Interviewer: The target is ChlI/MoxR AAA lid domain-containing protein, from the archaeal TACK group, and the sequence shown may be only one of its domains. What chemical problem does this site pose?

Designer: It mixes grease and charge. The target's helices offer Trp29, Ala36, Leu37, Ile40, Ile54, Leu56, Leu57 and Ile74, which favor nonpolar partners. Around them sit Arg25, Lys32, Lys52, Lys53, Arg62 and Arg78, all positive. A binder has to cover the greasy part without mishandling the charged rim.

Interviewer: And the starting point is a nanobody, with both chains numbered sequentially as shown.
Target sequence: MKKYIVEIVNKIRSMKEIRIGPGPRASIWLYKGSRALAFIEGRGYVIPDDVKKIALLAIPHRFKLKPEVDIEPIEIVRKALEEVEVPKL
Starting nanobody: QVQLVESGGGLVQAGGTLKLSCAASGSTSNIGMMAWYRQAPGKQRELVASILLDEMPDYADSVKGRFTISKDNAENTLYLRMNSLKPEDTAVYYCKAVGLRGLPVTEYWGQGTQVTVSS

Predicted complex (target, then binder):
């Protein structure tokens, strides 16, 4: 699951709409948040859906878009989630 | 549907303290994140503080150590305690909530409350 988290963050950092990409703390927040969500859901393990939900909750405010971009930050996260391969394990 | 109503703004001298409140009502059991944003005249709206899953606070560097975010789950009310206020903190402060139900998630915004810090 850590590889998937890093891939999501790196995908966002590489998008043409991004002026300032997510910093190093974005991966830490995804990791900690996903584990907390799994615990709340009564699980001892993280699934890809936990990571997707936390990314949508926590990542939109951790990057800045170029001034000419007229897309909501949360939609940038959705696009990145659609483009990153979801792990099967 | 979630509704957010901010209060607690006002005029305060530099160095002062304010406490903002955001009362959430409606379908609040599905909220996964709440946050305070602010927008100063002529500037883009920026994050001030967030609380993830009611337990994990984070802060913008410009307010860290001065502001404290907290939530009263029994009253579904988000707070921002602002200490050591500076004129640069002058802005309209907005409450945001993000629903955790399904994908896609839903974002909700309040109407905002004005904070003015005089030198």
């Amino acid at each position: 699951m850590k590889k998937y988290i890093v891939e999501i963050v790196n995908k966002i950092r590489s998008m043409k709409e991004i002026r300032i990409g997510p910093g190093p703390r974005a991966s830490i927040w995804l990791y900690k948040g996903s584990r907390a969500l799994a615990f709340i859901e009564g699980r001892g393990y993280v699934i890809p859906d936990d990571v997707k939900k936390i990314a949508l909750l926590a990542i939109p405010h951790r990057f800045k878009l170029k001034p000419e971009v007229d897309i909501e930050p949360i939609e940038i996260v959705r696009k990145a989630l659609e483009e990153v391969e979801v792990p099967k394990l | 549907q979630v509704q957010l109503v901010e209060s607690g703004g006002g005029l305060v001298q530099a160095g002062g303290t304010l406490k903002l409140s955001c009362a959430a009502s409606g379908s609040t059991s599905n909220i996964g994140m709440m946050a305070w944003y602010r927008q100063a005249p002529g500037k883009q709206r920026e994050l001030v503080a967030s609380i993830l899953l009611d337990e994990m606070p984070d802060y913008a560097d410009s307010v860290k150590g001065r502001f404290t975010i907290s939530k009263d789950n029994a009253e579904n009310t988000l707070y921002l305690r602002m200490n050591s206020l500076k004129p640069e903190d002058t802005a309209v402060y907005y409450c945001k909530a993000v629903g955790l139900r399904g994908l896609p998630v839903t974002e909700y915004w309040g109407q905002g409350t004005q904070v003015t810090v005089s030198s």

Designer: One caution: every structure and every outcome we discuss comes from computer prediction, judged at the binding interface, and none of it has been measured.

Interviewer: The first round pairs M33F in CDR1 with G99A in CDR3. What do the old residues do?

Designer: The binder's Met33 rests against the target's Leu57, and Gly99 only grazes that same leucine. With both swaps, the nanobody is expected to be a stronger binder, so this becomes the best design so far. Phe33 covers Leu57 and also reaches His61, while Ala99 has no steady contact. Leu52 loses its touch on Trp29. The broader aromatic surface at 33 may help, but the swaps aren't separated.

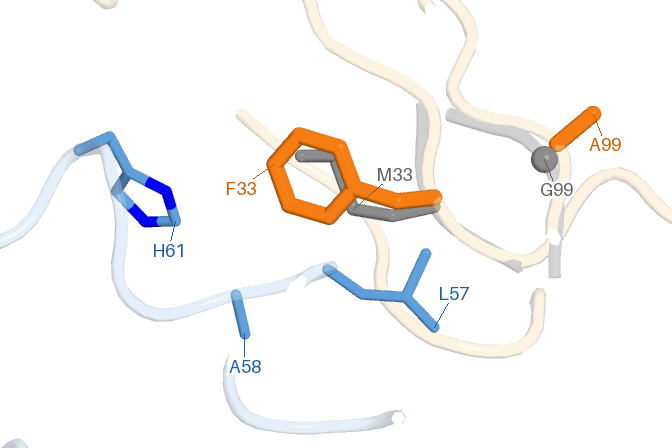
With the old side chains in gray, the new ones in orange and the target in blue, M33F and G99A are shown near Leu57, Ala58 and His61. Throughout, dashed lines are the polar contacts of just the one model drawn; the text goes by what most predictions agree on, which may be fewer bonds.

Interviewer: Next come G32D in CDR1 and D58H in CDR2.

Designer: Gly32 lightly meets Leu57. Asp58 does more: it forms salt bridges with the target's Arg25 and Arg62 and lies against Trp29. The pair is predicted to bind far worse, and the best design so far stays. The model settles on no trustworthy arrangement, so there are no new contacts to read. A likely factor is the loss of a firm negative charge facing two arginines.

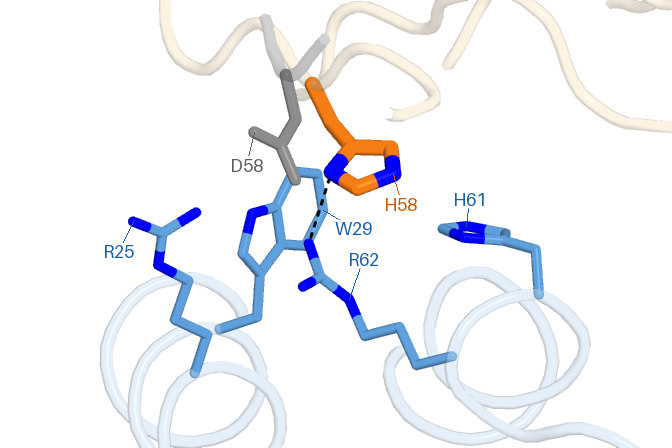
D58H is shown beside the target's Arg25, Trp29, His61 and Arg62.

Interviewer: Now F33L and L52I, one in CDR1 and one in CDR2.

Designer: Phe33 covers Leu57 and His61; Leu52 sits among Ile54, Leu57 and Ala58. The double swap is predicted to destabilize the complex severely, so it is dropped. Again no placement is reliable. Both newcomers are still greasy, so polarity can't be the reason; side-chain shape may matter.

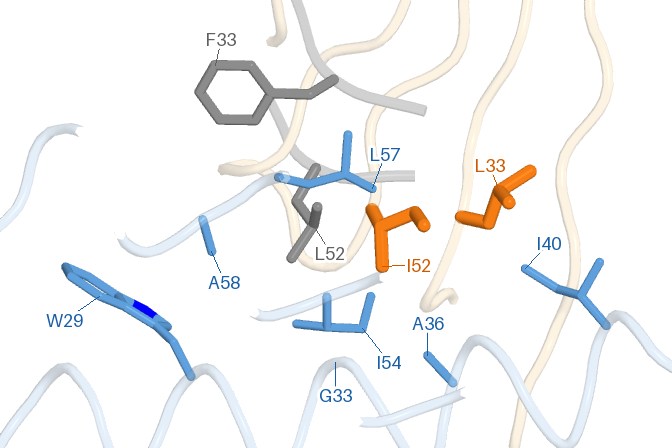
F33L and L52I are shown with Trp29, Gly33, Ala36, Ile40, Ile54, Leu57 and Ala58 of the target.

Interviewer: Position 32 comes up again, as G32Y, together with G102D in CDR3.

Designer: Both glycines make only slight contacts, Gly32 with Leu57 and Gly102 with the target's Lys53. The modelled interaction gets weaker, and the best design so far is unchanged. Tyr32 does find Leu37, and Asp102 still only brushes Lys53. Meanwhile Leu53 gains Gly33 but gives up Ile54, and Leu52 gives up Ala58. Perhaps the bulky tyrosine disturbs its greasy neighbors.

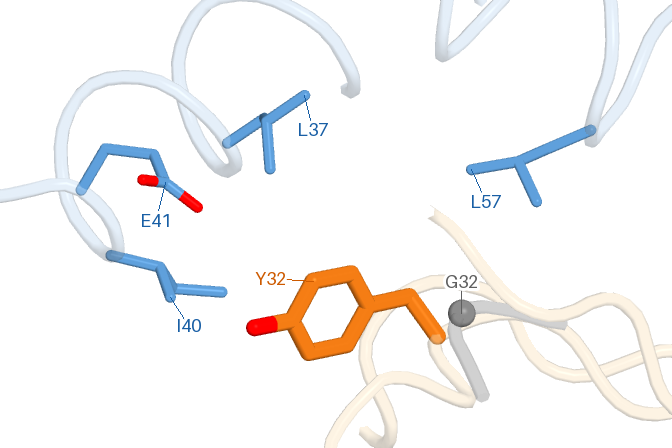
G32Y is shown near the target's Leu37, Ile40, Glu41 and Leu57.

Interviewer: What about two conservative swaps in CDR3, V98I and E107D?

Designer: Val98 presses on Leu57, and Glu107 has a faint contact with Ile74. Together the swaps are predicted to diminish binding greatly, and neither is kept. The binder can't be placed with confidence. Each swap preserves the chemical type and changes only size, so a tight fit is a possible reason, though the contacts don't show it.

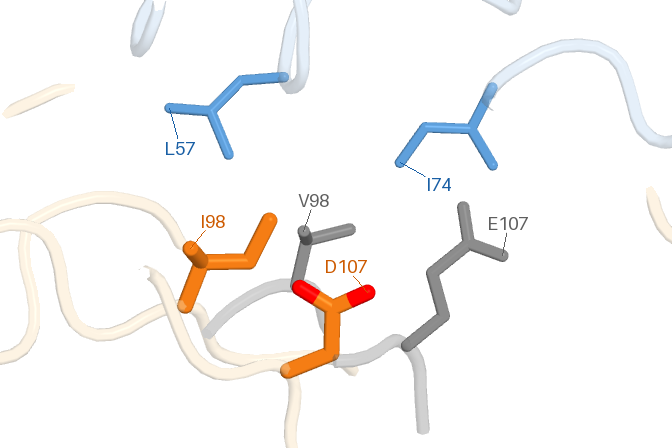
V98I and E107D are shown with the target's Leu57 and Ile74.

Interviewer: The next round joins S29A in CDR1 to P104R in CDR3.

Designer: Neither Ser29 nor Pro104 has a steady contact with the target. The pair is predicted to boost binding strongly, and it becomes the best design so far. Ala29 still touches nothing, and Arg104 only skims Arg78, a residue of like charge. The clearer change is next door: Leu103 now reaches Leu56, and its backbone hydrogen-bonds to Arg78. That may account for the gain, but which swap brings it about is unresolved.

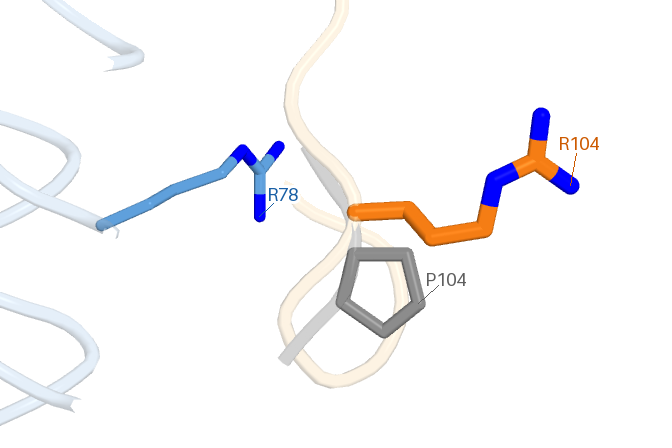
P104R is shown beside the target's Arg78.

Interviewer: Then a triple: D58F and Y59P in CDR2, with V98T in CDR3.

Designer: Asp58 holds Arg25 and Arg62 and touches Trp29, Tyr59 has no steady contact, and Val98 covers Leu57. This version is expected to be a much weaker binder, so the best design so far stands. Phe58 keeps Trp29 but cannot form the salt bridges. Thr98 remains on Leu57, Pro59 touches nothing, and Met56 loses Trp29. The missing charge pairing is the plainest suspect.

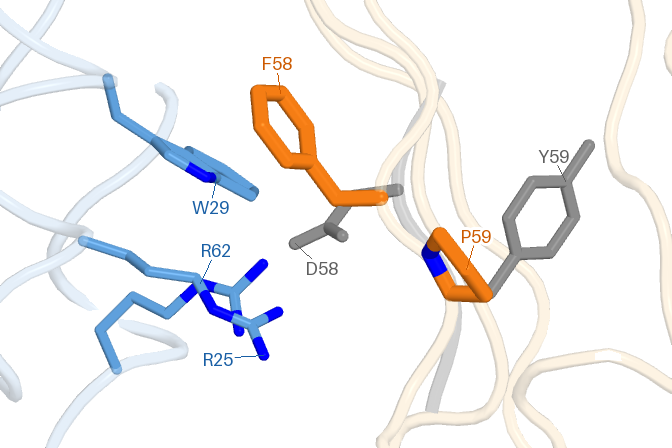
D58F and Y59P are shown near the target's Arg25, Trp29 and Arg62.

Interviewer: Now L52N, with Y59A beside it in CDR2.

Designer: Leu52 fills a greasy spot formed by Ile54, Leu57 and Ala58, while Tyr59 is idle. The modelled interaction gets far weaker, and the pair is discarded. No pose can be trusted. Asparagine's polar side chain is probably a poor match for those nonpolar neighbors.

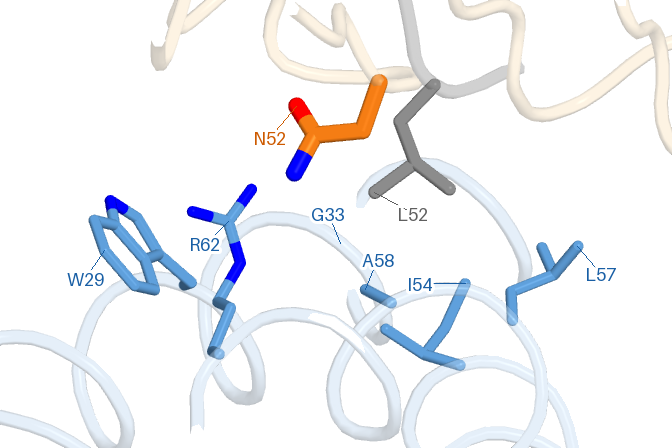
L52N is shown among Trp29, Gly33, Ile54, Leu57, Ala58 and Arg62 of the target.

Interviewer: L52N returns, this time with L53I and R104E.

Designer: Leu52's neighbors are as before. Leu53 lies against Ala36, Leu37, Ile40 and Ile54, and Arg104 skims Arg78. The triple is predicted to bind far worse, leaving the best design so far in place. The model finds no dependable arrangement. Polar Asn52 is again a likely liability; the share due to the other two can't be told.

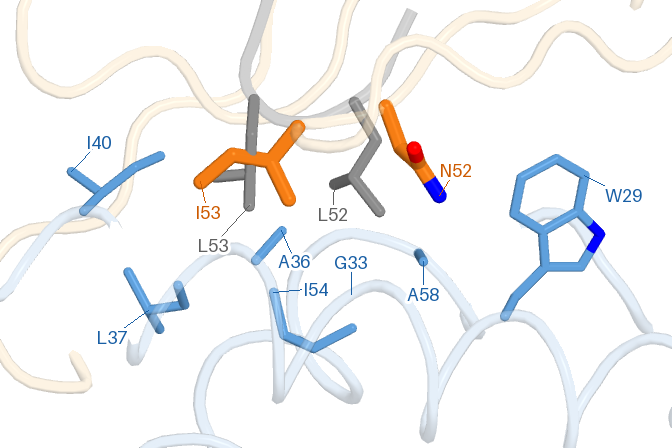
L52N and L53I are shown with the target's Trp29, Gly33, Ala36, Leu37, Ile40, Ile54 and Ala58.

Interviewer: The following round has N30F and F33M in CDR1 and E55I in CDR2.

Designer: Asn30 has no steady contact, Phe33 covers Leu57 and His61, and Glu55 slightly touches Ile40. The trio is predicted to stabilize the complex, and it becomes the best design so far. Phe30 now rests on Leu37. Met33, back to the starting residue, keeps Leu57 but drops His61, and Ile55 just meets Ala36. More greasy contact from position 30 may contribute, though no single swap earns the credit.

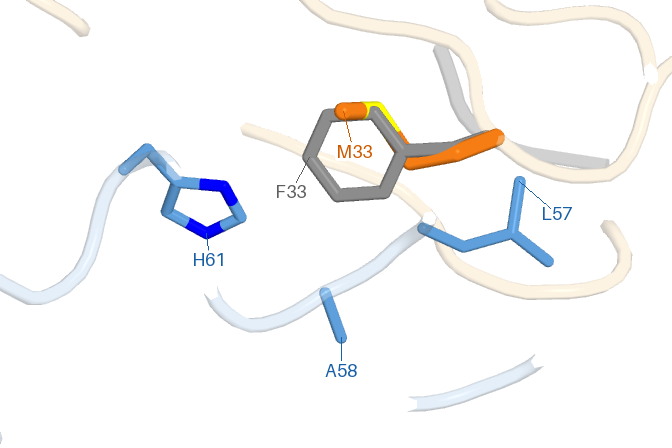
F33M is shown near the target's Leu57, Ala58 and His61.

Interviewer: P57T in CDR2 and V105L in CDR3 are next.

Designer: Pro57 has a marginal contact with Trp29, and Val105 sits on Leu56 and Ile74. The pair is predicted to diminish binding sharply, so it isn't carried forward. Thr57 keeps the marginal contact; Leu105 keeps Leu56 and gains Leu57 but loses Ile74. That exchange hardly explains so large a drop.

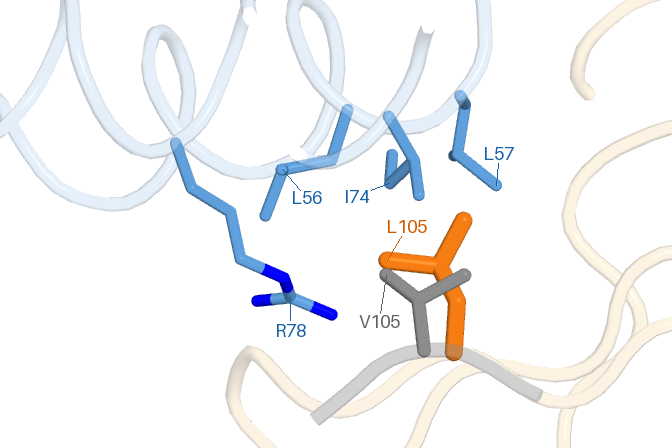
V105L is shown with the target's Leu56, Leu57, Ile74 and Arg78.

Interviewer: Now A29S, F30N and L52I together.

Designer: Ala29 is idle and Phe30 rests on Leu37. In the best design so far, Leu52 touches Trp29, Ile54, Leu57 and Ala58. The triple is expected to be a far weaker binder, and nothing changes hands. Asn30 and Ser29 make no steady contact, and Ile52 keeps only Ala58. Lost greasy contact at both 30 and 52 is the probable reason.

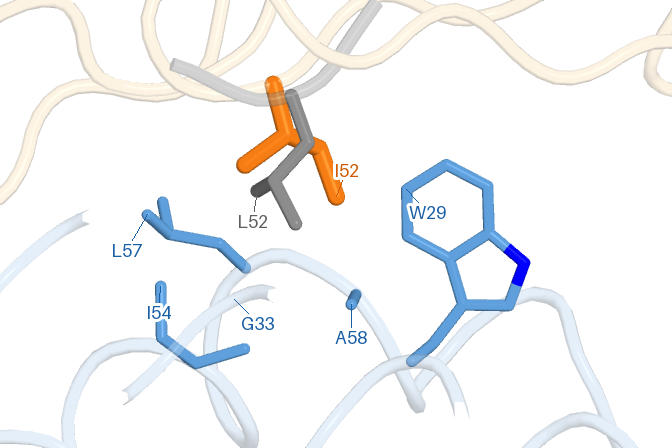
L52I is shown near the target's Trp29, Gly33, Ile54, Leu57 and Ala58.

Interviewer: Another triple: L52H, D58T and V105M.

Designer: These replace Leu52 in its greasy spot, Asp58 with its two arginine partners and Trp29, and Val105 on Leu56 and Ile74. The complex is predicted to be strongly destabilized, and the best design so far remains. There is no reliable pose to inspect. Losing the charge at 58 and putting a more polar ring at 52 both look harmful, but they can't be weighed apart.

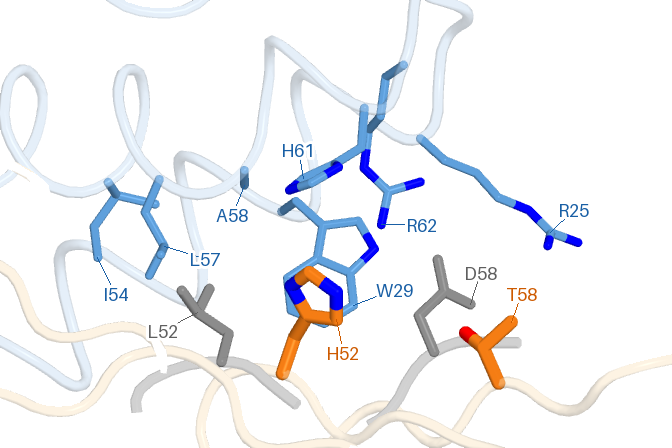
L52H and D58T are shown with the target's Arg25, Trp29, Ile54, Leu57, Ala58, His61 and Arg62.

Interviewer: A29S and F30N come back, now with L52A.

Designer: The old contacts are the same: none for Ala29, Leu37 for Phe30, and four target residues for Leu52. This combination is predicted to bind much worse and is set aside. None of the three new residues has a steady contact. Alanine is nonpolar but small, which probably leaves the spot at 52 underfilled.

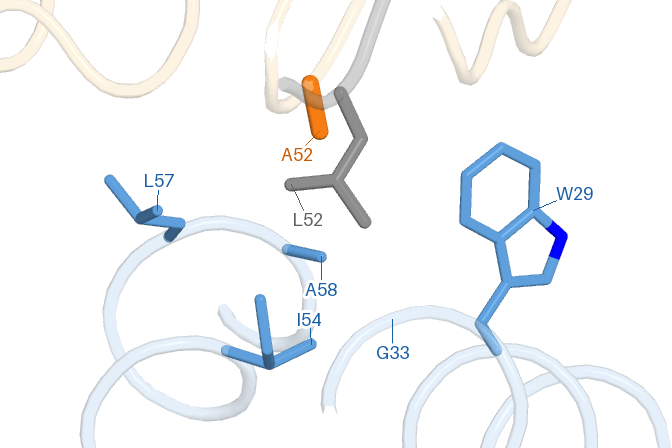
L52A is shown among the target's Trp29, Gly33, Ile54, Leu57 and Ala58.

Interviewer: What if position 52 gets an aromatic ring, L52F, alongside L100R and G102E in CDR3?

Designer: Leu52 has its usual four neighbors, Leu100 lies on Lys53 and Leu57, and Gly102 just meets Lys53. The modelled interaction gets much weaker, so the best design so far holds. No placement is dependable. Arg100 would bring positive charge toward Lys53, a plausible problem, and the larger ring at 52 may fit badly.

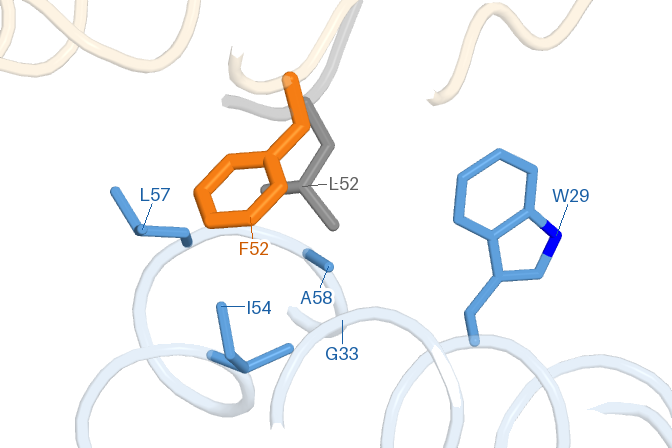
L52F, laid onto the earlier design's pose, is shown near the target's Trp29, Gly33, Ile54, Leu57 and Ala58.

Interviewer: Next are S50R and D58G in CDR2, with L103D in CDR3.

Designer: Ser50 lightly touches His61, and Asp58 has its salt bridges and Trp29. Leu103 covers Lys52, Lys53 and Leu56, with its backbone hydrogen-bonding to Arg78. The triple is predicted to diminish binding heavily and goes no further. The model offers no firm pose. Glycine removes the charge at 58, and aspartate gives up the greasy side chain that meets Leu56; either could hurt.

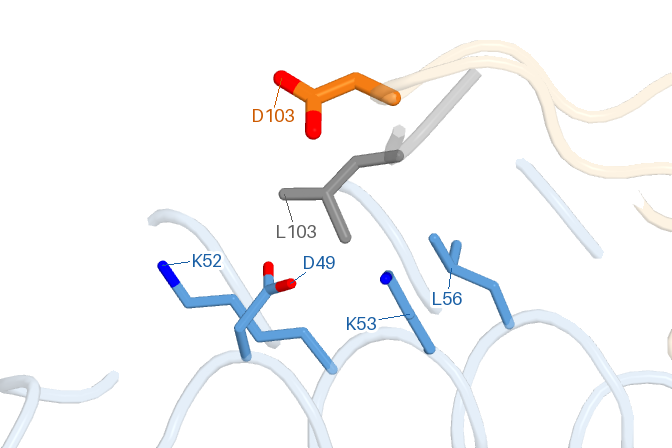
L103D is shown beside the target's Asp49, Lys52, Lys53 and Leu56.

Interviewer: And I55L with D58L, both in CDR2?

Designer: Ile55 slightly touches Ala36, while Asp58 pairs with Arg25 and Arg62 and meets Trp29. The result is expected to be a far weaker binder, and the best design so far is kept. Leu55 lightly reaches both Ala36 and Ile40. Leu58 lies on Trp29 and Arg62, so contact survives but charge pairing doesn't, which is the likely reason.

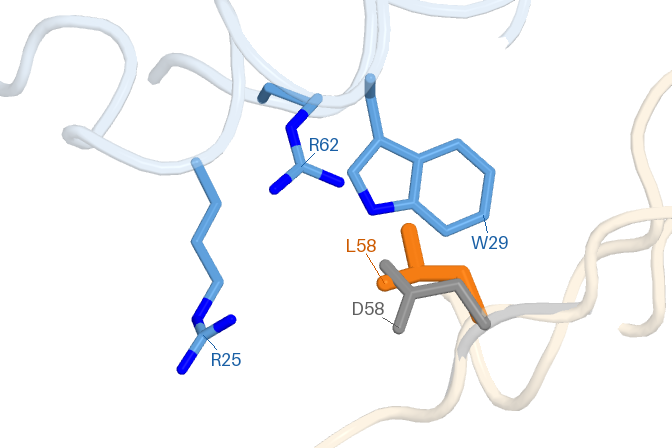
D58L is shown with the target's Arg25, Trp29 and Arg62.

Interviewer: Then G32D again, this time with L52W.

Designer: Gly32 grazes Leu57, and Leu52 touches Trp29, Ile54, Leu57 and Ala58. The pair is predicted to bind far worse, and the best design so far is retained. Its pose is too uncertain to read. Tryptophan is greasy but much larger than leucine, so crowding is plausible, as is the cost of a charged Asp32 near Leu57.

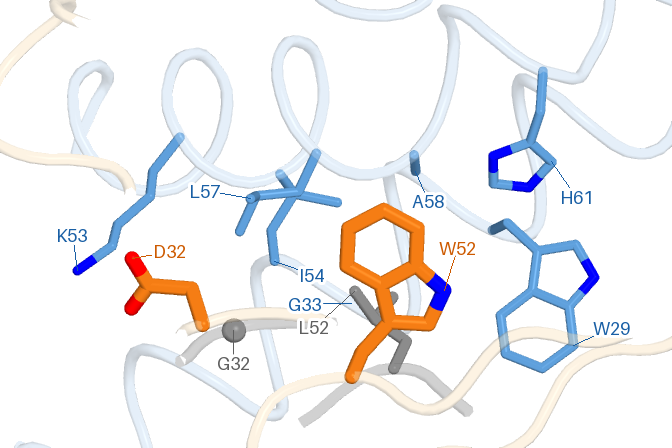
G32D and L52W are shown near Trp29, Gly33, Lys53, Ile54, Leu57, Ala58 and His61 of the target.

Interviewer: Where does that leave the overall best?

Designer: It is the design from the round with N30F, F33M and E55I. Compared with the start, it carries S29A, N30F, E55I, G99A and P104R, and it is expected to be a far stronger binder.
Final nanobody: QVQLVESGGGLVQAGGTLKLSCAASGSTAFIGMMAWYRQAPGKQRELVASILLDIMPDYADSVKGRFTISKDNAENTLYLRMNSLKPEDTAVYYCKAVALRGLRVTEYWGQGTQVTVSS

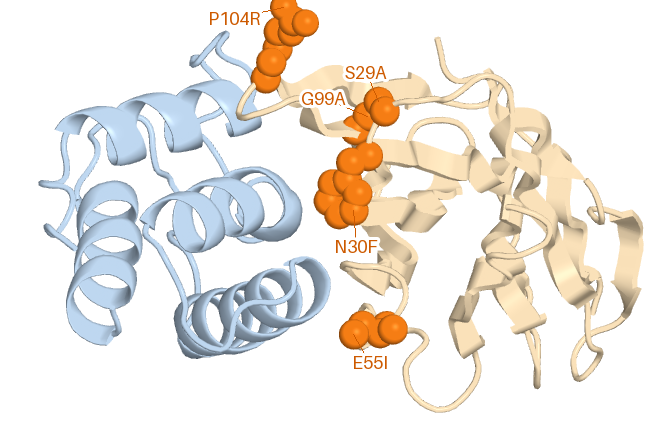
The whole final complex is shown with the target in pale blue, the binder in pale orange, and the side chains that differ from the start as orange spheres.

Interviewer: So what does this target want from a binder?

Designer: The predictions favor leucine at 52, set among Trp29, Ile54, Leu57 and Ala58. Isoleucine, alanine, asparagine, histidine, phenylalanine and tryptophan all appear only in much weaker designs. Other swaps always accompany them, but the pattern suggests that both greasiness and size matter.

Position 58 favors aspartate, facing Arg25 and Arg62. Every round that removes it falls far behind, even when phenylalanine or leucine keeps Trp29 covered. Those rounds are mixed too, yet they all lose the same charge pairing.

Nonpolar side chains also carry the rest: Leu53 on Ala36, Leu37, Ile40 and Ile54; Met56 on Trp29; Val98 and Leu100 on Leu57; Leu103 and Val105 on Leu56. Even close relatives of Val98 and Val105 come with large predicted losses, so keeping both is the cautious choice. Phe30 adds Leu37 and looks useful. At 33, methionine and phenylalanine each appear in improved designs, so that choice stays open.

What to avoid, on these predictions, is polarity in the greasy center, loss of the negative charge at 58, and replacing Gly32, since neither aspartate nor tyrosine there appears in an improved design. Arg104 belongs to a strongly improved pair, but its own share is unknown.